User: What chemical problem does this site on the plasmid stabilization system protein, from the Terrabacteria group, pose for a nanobody?

The target sequence is MNKPKYNLSFLPIFQEDLYEVTYYITNALKNPGAAHRLLDDIEFAISKRLEMPLSFPKYQSSKLRKQVYYRINVRNFSIFYVVIGNTMEVRRLLYAKKNIDELLK

The starting nanobody is QVQLQESGGGLVQPGGSLRLSCAASGSIFVVADMGWYRQTPGNQRELVATIDAFGEKDYADSLKGRFTISRENAENTVYLQMNSLKPEDTAIYYCKYTVRQILQRAQSYWGQGTQVTVSS

Computed backbone of the complex, before any changes:
């Protein structure tokens, strides 16, 4: 049995992103089932990436950044993370049409 | 930090009715199951009813038919309608919200409790 080599952490702003999206789906679109399914898909995608977070193409940013970003696509959203030492740090959940480079730090 | 506040408790005669409500203040829940529990002195809290984000309800067997749980998602509020109250329903009633987390155990939040007393 292979054990994960990386720790997982979430920035507070990722939690805010997640709250905004799931609240909107549940209450504005009146579709709590879709919110639950999105959470399942996000959870699966993050779990899968955690196995080998550096084995994927780097996100090509238009801005200079201190750290290399990676992207996971889930439905119409992108999850952005970096790897710092042994930690996969999940930073943002952004809708794919947003100005991503303006929202990433 | 999420804080939950119950209201609607009080003194009522046997056969009477009360409606409890519980509202969240602070951070907005992402996805939550909501529920009601009750406790008498010296005993563990016992489940009364739960309602999930889909509106699916579950009740303690002994209370089914007398109590009804409902929720208002826009206000993050859960209600418990208690009818045909009996002296054995006397307890402190607590609301509980369970927030789903990504790849972590669900986080539970408890209210401060509201006293329900059924006595003549």
């Amino acid at each position: 049995m292979n054990k994960p080599k990386y720790n997982l952490s979430f920035l507070p702003i990722f939690q805010e992103d997640l709250y905004e999206v799931t609240y909107y789906i549940t209450n504005a679109l009146k579709n709590p089932g879709a919110a639950h399914r999105l959470l399942d898909d996000i959870e699966f995608a993050i779990s899968k990436r955690l196995e080998m977070p550096l084995s994927f193409p780097k996100y090509q940013s238009s801005k200079l950044r201190k750290q290399v970003y990676y992207r996971i696509n889930v439905r119409n959203f992108s999850i952005f993370y970096v790897v710092i030492g042994n930690t996969m740090e999940v930073r943002r959940l952004l809708y794919a049409k947003k100005n991503i480079d303006e929202l990433l730090k | 930090q999420v804080q939950l506040q119950e209201s609607g408790g009080g003194l009522v005669q046997p056969g009477g009715s009360l409606r409890l409500s519980c509202a969240a203040s602070g951070s907005i829940f992402v996805v939550a199951d909501m529920g009601w529990y009750r406790q008498t002195p010296g005993n563990q809290r016992e489940l009364v009813a739960t309602i999930d984000a889909f509106g699916e309800k579950d009740y303690a067997d002994s209370l089914k038919g007398r109590f009804t749980i409902s929720r208002e998602n826009a206000e993050n509020t859960v209600y418990l309608q208690m009818n045909s109250l009996k002296p054995e329903d006397t307890a402190i009633y607590y609301c509980k919200y369970t927030v789903r987390q990504i790849l972590q155990r669900a986080q539970s939040y408890w209210g401060q409790g509201t006293q329900v007393t059924v006595s003549s």

Expert: The largely helical surface mixes hydrophobic and acidic side chains, so a binder must cover greasy patches without leaving nearby charges unpaired. Numbering runs sequentially along each chain, with no antibody scheme. All structures and outcomes here are computed by a model, not measured, and real binding may differ.

User: The first variant changes V to P at position 31, I to P at position 102 and L to I at position 103. V31, in CDR1, grazes target H36. In CDR3, I102 touches target F10, L18 and E43, while L103 meets target L8, I46 and S47 and hydrogen-bonds through its backbone to E43. What happens?

Expert: Binding is predicted to weaken greatly, and no reliable pose emerges. Proline restricts the backbone and lacks an amide hydrogen, so both loops may be distorted.

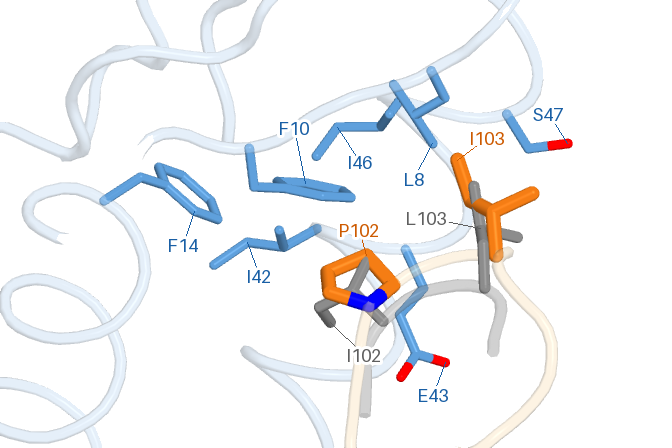
I to P at position 102 and L to I at position 103 near target F10, E43 and I46, with old side chains gray, new ones orange and target residues blue. Each close-up shows one of several predicted models, with close polar atoms joined by dashes; the text goes by what most predictions agree on, which may be fewer bonds.

User: What about V to Y at position 31, beside target H36, with L to P at position 103, beside target E43?

Expert: Affinity is expected to fall sharply, with no trustworthy placement. Proline cannot donate a backbone hydrogen bond, which probably costs the link to E43, though the tyrosine may contribute.

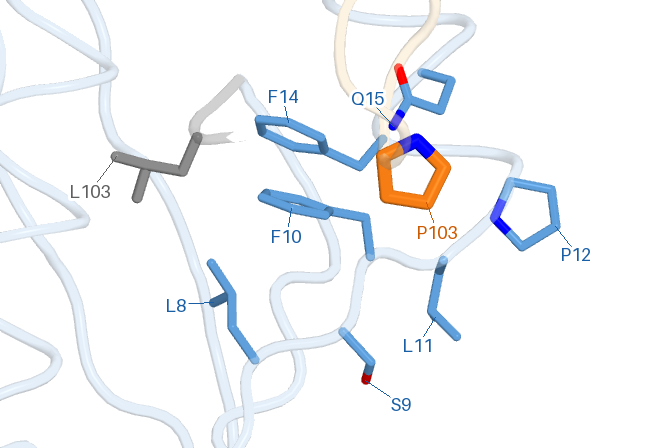
L to P at position 103, overlaid on the lead's pose, near target L8, F10 and F14.

User: Next come R to H at position 100 and I to A at position 102. R100, in CDR3, touches target L39 and forms salt bridges with D40 and E43; I102 reaches target F10 and L18.

Expert: The modelled interface deteriorates badly, leaving the pose uncertain. Histidine is shorter than arginine and mostly neutral, and alanine covers little surface, so both charge pairing and packing probably suffer.

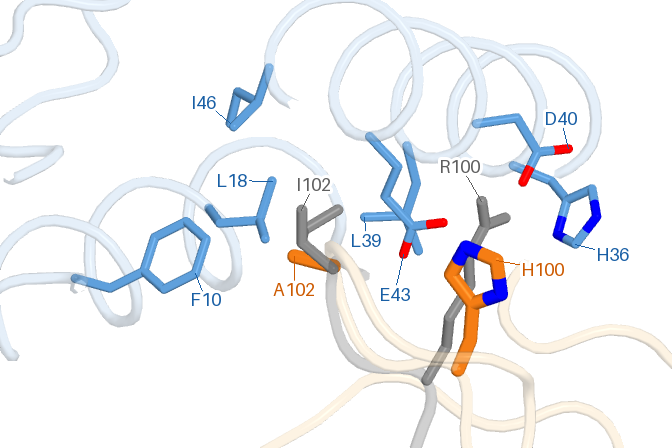
R to H at position 100 and I to A at position 102, with target F10, L18, D40 and E43.

User: And V to Y at position 31, L to V at position 103 and S to D at position 108? V31 skims target H36, L103 reaches target I46, and S108 has no lasting contact.

Expert: This is predicted to weaken binding, with no dependable pose. Valine may be too short to replace leucine, but the three effects cannot be separated.

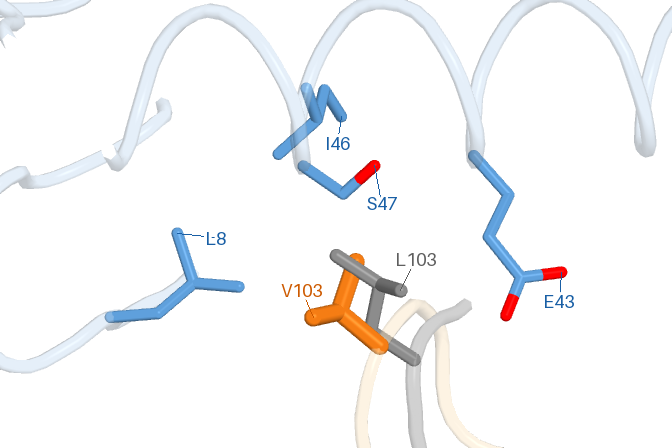
L to V at position 103, with target L8, E43, I46 and S47.

User: Suppose we change V to T at position 30, which touches target T22 and L39, and L to F at position 103, by target L8 and I46.

Expert: Reduced affinity is expected, and the placement is unresolved. Threonine brings a hydroxyl to a partly hydrophobic patch, while a rigid ring may not fit leucine's space.

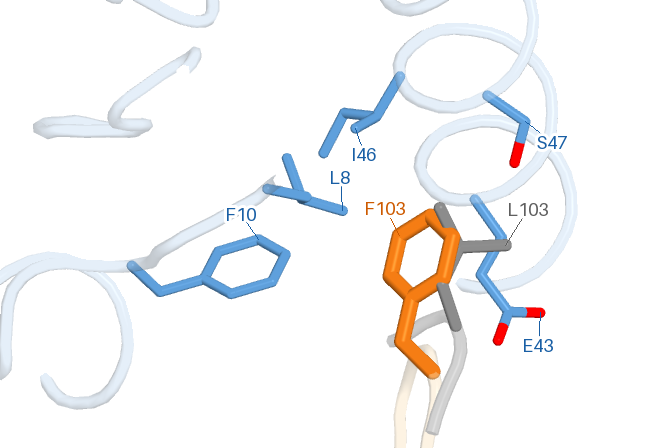
L to F at position 103, with target L8, F10 and I46.

User: How about V to A at position 30, D to E at position 33 and I to L at position 102? V30 touches target T22 and L39, D33 has no stable partner, and I102 meets target F10, L18 and E43.

Expert: The modelled interface improves, and this becomes the current lead, carrying all three substitutions. L102 rests against target F10, F14 and L18, A30 touches target Y23, and E33 stays unpartnered. Branching farther from the backbone may let leucine reach deeper into the hydrophobic patch, although its effect is not isolated.

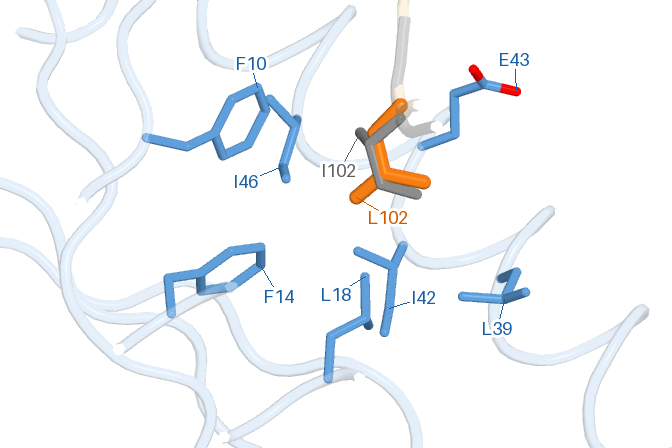
I to L at position 102, with target F10, F14 and L18.

User: Now take F to I at position 29, V to W at position 31 and L to I at position 103. F29 grazes target Y19, V31 now touches target L39, and L103 retains its contacts.

Expert: A large loss of affinity is expected, without a credible pose. Tryptophan may crowd the helix, and isoleucine's branch beside the backbone may hinder the approach to target E43.

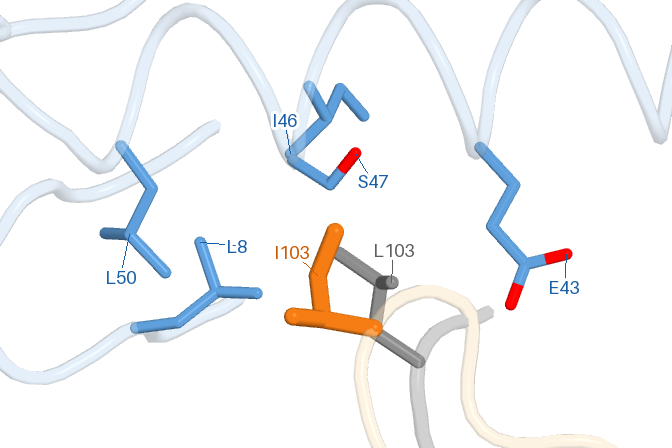
L to I at position 103, with target L8, E43 and I46.

User: What of F to Y at position 54, R to N at position 100 and L to M at position 102? F54, in CDR2, covers target P32, G33 and H36; R100 pairs with the target's acids; L102 meets its hydrophobic patch.

Expert: Predicted binding is much weaker, and the model cannot settle on a pose. Short, neutral asparagine cannot form salt bridges, a plausible cause among the three.

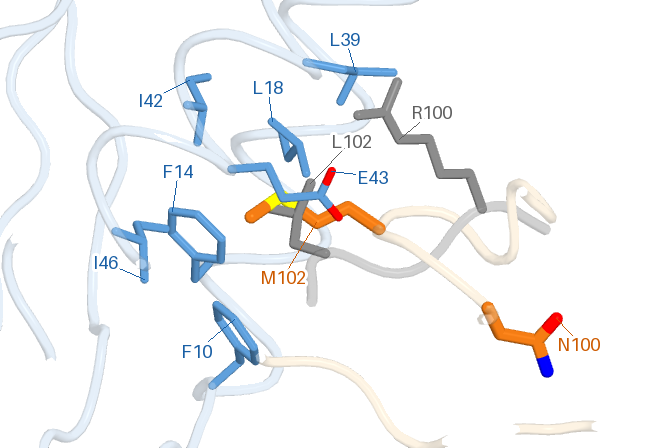
R to N at position 100 and L to M at position 102, with target F10, F14 and E43.

User: Consider A to L at position 30, touching target Y23, and F to L at position 54, over target P32, G33 and H36.

Expert: The pair is predicted to strengthen binding greatly, and both enter the current lead. L30 nestles among target T22, A35, H36 and L39, while L54 only brushes G33. Binder S27 gains target Y19, and R100 now packs against target H36 and hydrogen-bonds to its backbone. L103 trades target L8, I46 and S47 for F10. Leucine 30 plausibly fills space between the helices, and the smaller residue 54 may let it settle there.

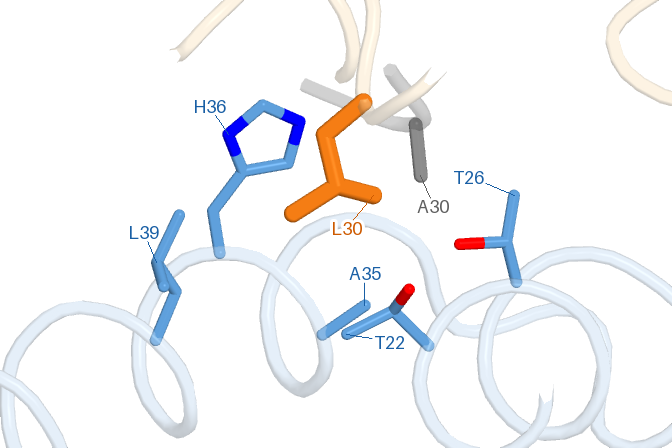
A to L at position 30, with the old binder overlaid on the new pose, near target T22, A35, H36 and L39.

User: From there, what about S to F at position 27, against target Y19, and L to Y at position 103, against target F10 and E43?

Expert: The modelled interface deteriorates severely, with no convincing pose. Either ring may be too bulky for the space it inherits.

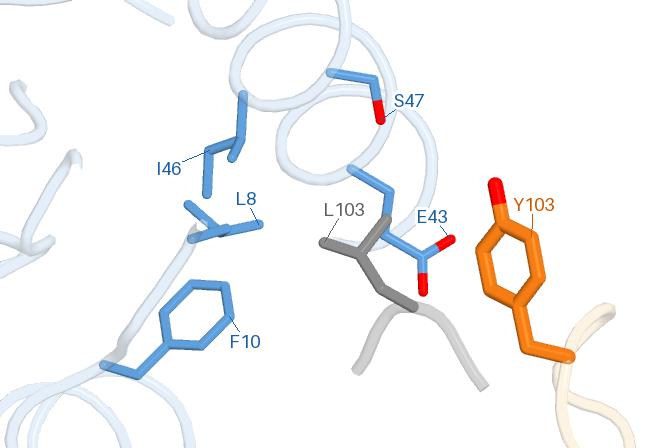
L to Y at position 103, overlaid on the lead's pose, with target F10 and E43.

User: Next are S to G at position 27, A to K at position 32 and L to P at position 103. These touch target Y19, H36 (lightly) and E43, respectively.

Expert: Affinity is expected to drop steeply, and the placement is unreliable. Proline again probably removes the backbone bond to E43, while glycine gives up the side chain against Y19.

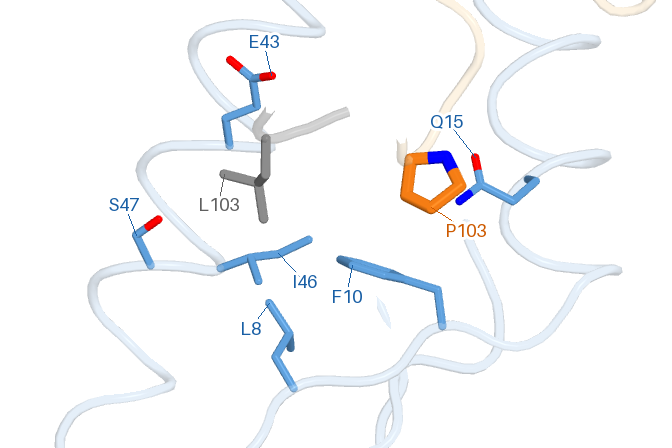
L to P at position 103, overlaid on the lead's pose, with target F10, E43 and I46.

User: And V to I at position 31, A to N at position 32 and R to G at position 100? The first two skim target H36; R100 engages target H36, L39, D40 and E43.

Expert: These are predicted to weaken binding markedly, with no firm pose. Glycine removes a side chain that packs, hydrogen-bonds and pairs charges, which is probably the greatest loss.

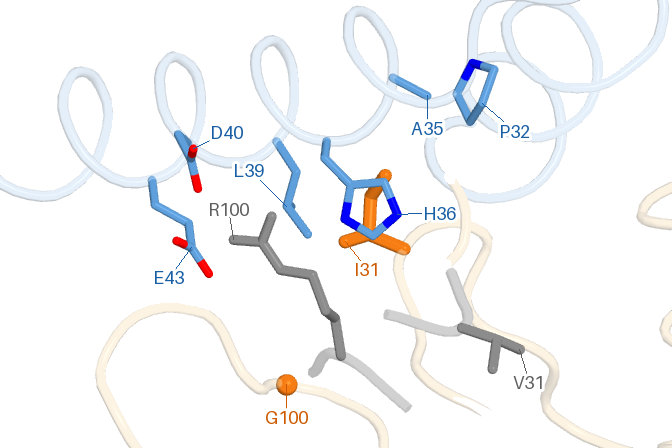
V to I at position 31 and R to G at position 100, overlaid on the lead's pose, with target H36, D40 and E43.

User: What if R to G at position 100 comes instead with S to T at position 27, by target Y19, and L to I at position 54, by target G33?

Expert: Expected affinity is again far lower, and the pose is undetermined. The accompanying substitutions are conservative, which strengthens the suspicion that the arginine matters.

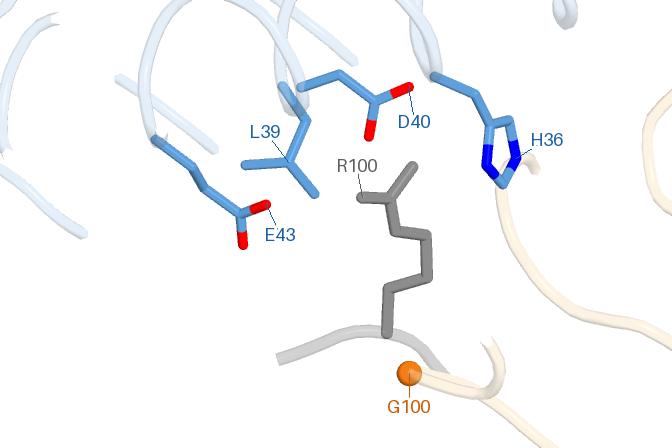
R to G at position 100, overlaid on the lead's pose, with target D40 and E43.

User: Take L to T at position 30, Q to K at position 101 and L to N at position 103. L30 sits between the target's helices, Q101 grazes target E43, and L103 touches target F10 and E43.

Expert: The modelled interface deteriorates greatly, and the nanobody docks differently. T30 merely skims target Q15 and Y19, and K101 only grazes E43. N103 keeps the backbone bond to E43 and hydrogen-bonds to target S47. That polar gain apparently cannot repay the lost hydrophobic packing.

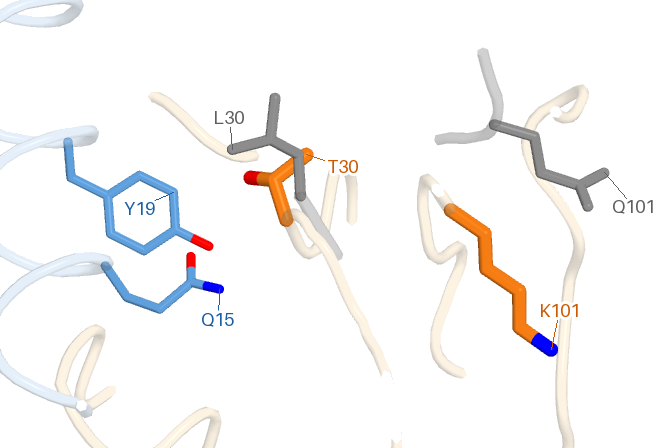
L to T at position 30 and Q to K at position 101, with the old binder overlaid on the new pose, near target Q15 and Y19.

User: How about V to I at position 31, L to F at position 54 and L to I at position 102? V31 and L54 brush target H36 and G33, respectively; L102 meets target F10, F14 and L18.

Expert: Much weaker binding is predicted, with a shifted pose. I31 grazes target T22 and L39, F54 covers T22, T26, H36 and L39, and I102 touches F10 and E43 but misses F14 and L18. L103 regains its original partners, while binder S27 and F29 leave target Y19, and F29 also leaves L18. The phenyl ring may compete for the patch L30 occupies in the lead.

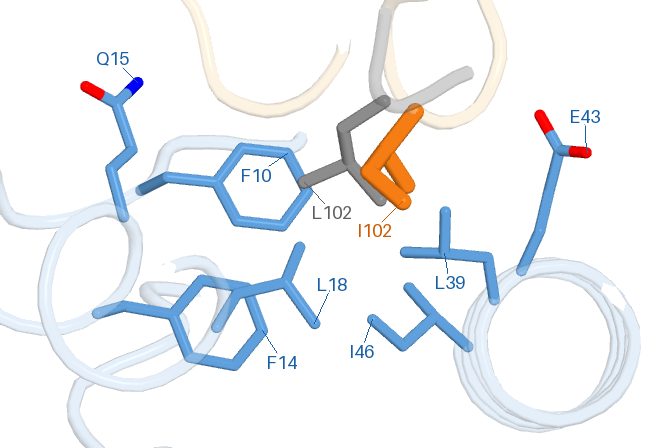
L to I at position 102, with target F10, F14, L18 and E43.

User: What about I to Y at position 28, L to P at position 30 and L to R at position 103? I28 skims target Y19, L30 reaches target A35 and L39, and L103 touches target F10.

Expert: This is expected to reduce affinity heavily, and no clear pose forms. Proline probably lacks leucine's reach, and arginine puts charge into a hydrophobic contact.

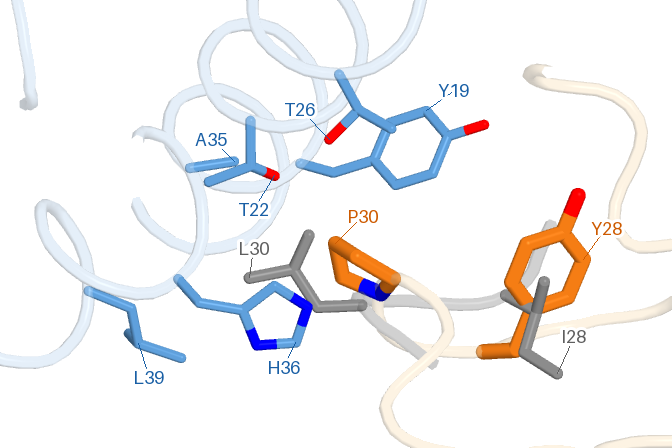
I to Y at position 28 and L to P at position 30, overlaid on the lead's pose, with target Y19, T22 and L39.

User: And L to F at positions 30 and 102, with L to Q at position 103? These leucines meet target L39, F14 and F10, respectively, among other residues.

Expert: The modelled interface is far poorer, its pose uncertain. The rings preserve hydrophobicity but may have the wrong shape, and glutamine is polar.

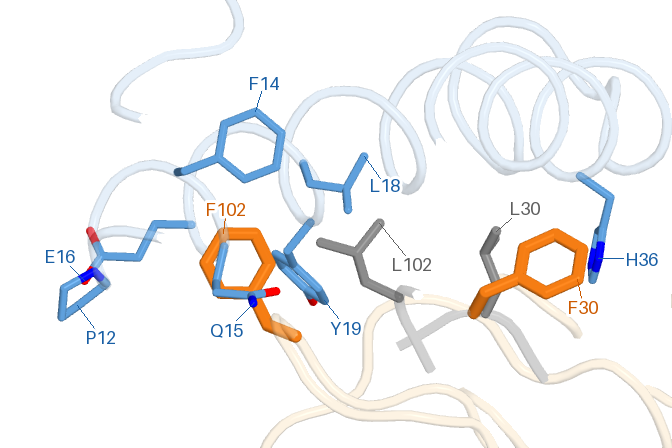
L to F at positions 30 and 102, overlaid on the lead's pose, near target F14, L18 and H36.

User: Consider A to F at position 53, against target H36, and R to E at position 100, paired with target D40 and E43.

Expert: Binding is predicted to weaken drastically, with no reliable placement. Glutamate would likely repel both acids, and phenylalanine may collide with the helix.

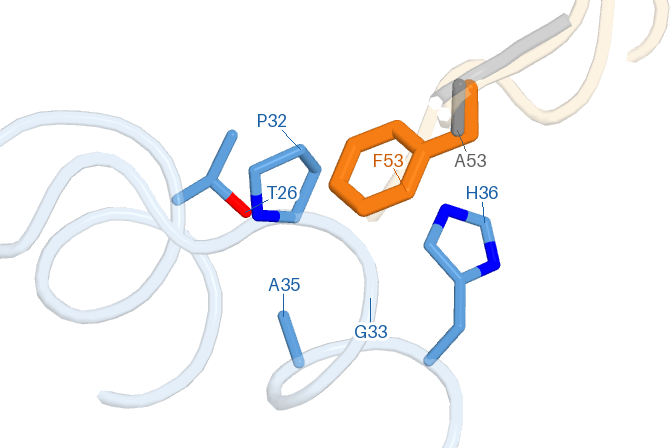
A to F at position 53, overlaid on the lead's pose, with target G33, A35 and H36.

User: What about S to G at position 27, L to I at position 54 and R to V at position 100? The old residues touch target Y19, G33 (lightly) and the acidic pair, respectively.

Expert: Expected affinity falls a long way, without a dependable pose. Valine might offer some packing, but it cannot replace arginine's charge or side-chain hydrogen bonds.

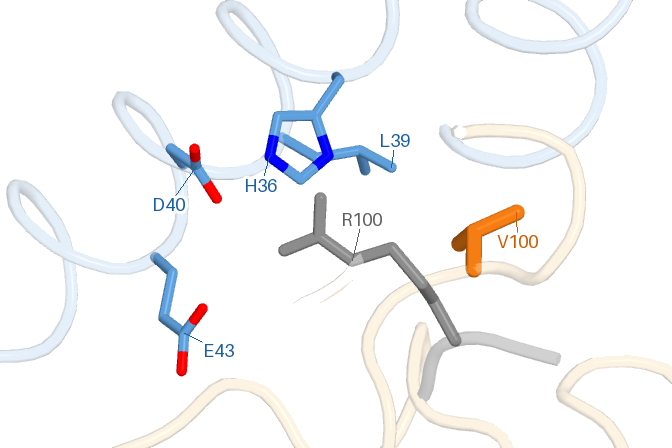
R to V at position 100, with target H36, L39, D40 and E43.

User: Which design is best overall, and what does this target want?

Expert: The best is the current lead, with L30, E33, L54 and L102 replacing the starting residues. It has a confidently modelled interface and is predicted to bind far more strongly than the start.

Its sequence is QVQLQESGGGLVQPGGSLRLSCAASGSIFLVAEMGWYRQTPGNQRELVATIDALGEKDYADSLKGRFTISRENAENTVYLQMNSLKPEDTAIYYCKYTVRQLLQRAQSYWGQGTQVTVSS

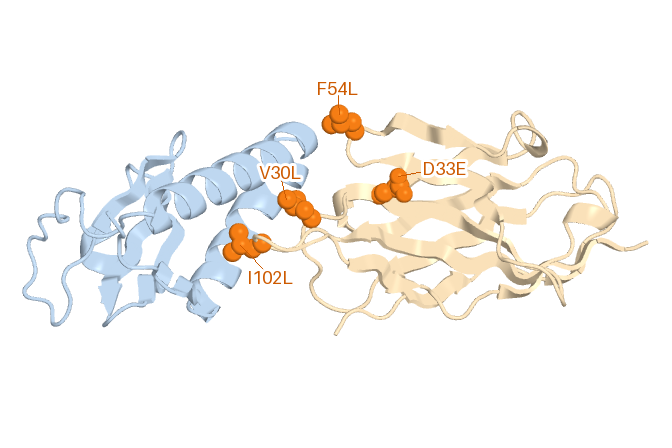
The final complex, with the target pale blue, the binder pale orange and side chains that differ from the start as orange spheres.

The predictions favor hydrophobic packing around a positive charge. Binder R100 pairs with target D40 and E43 and bonds to the H36 backbone. Leucine suits position 30, against target T22, A35, H36 and L39; position 102, against F10, F14 and L18; and position 103, against F10, with its backbone bonded to E43. In support, binder F29 covers target L18, Y19, T22 and L39, small S27 and A53 meet target Y19 and H36, and framework A74 bonds through its backbone to target N27.

The predictions disfavor replacing R100 or L103, putting proline in the contact loops, polar residues at 30, and aromatic rings at 30, 54 or 102. Because substitutions always came in groups, each of these preferences remains an inference.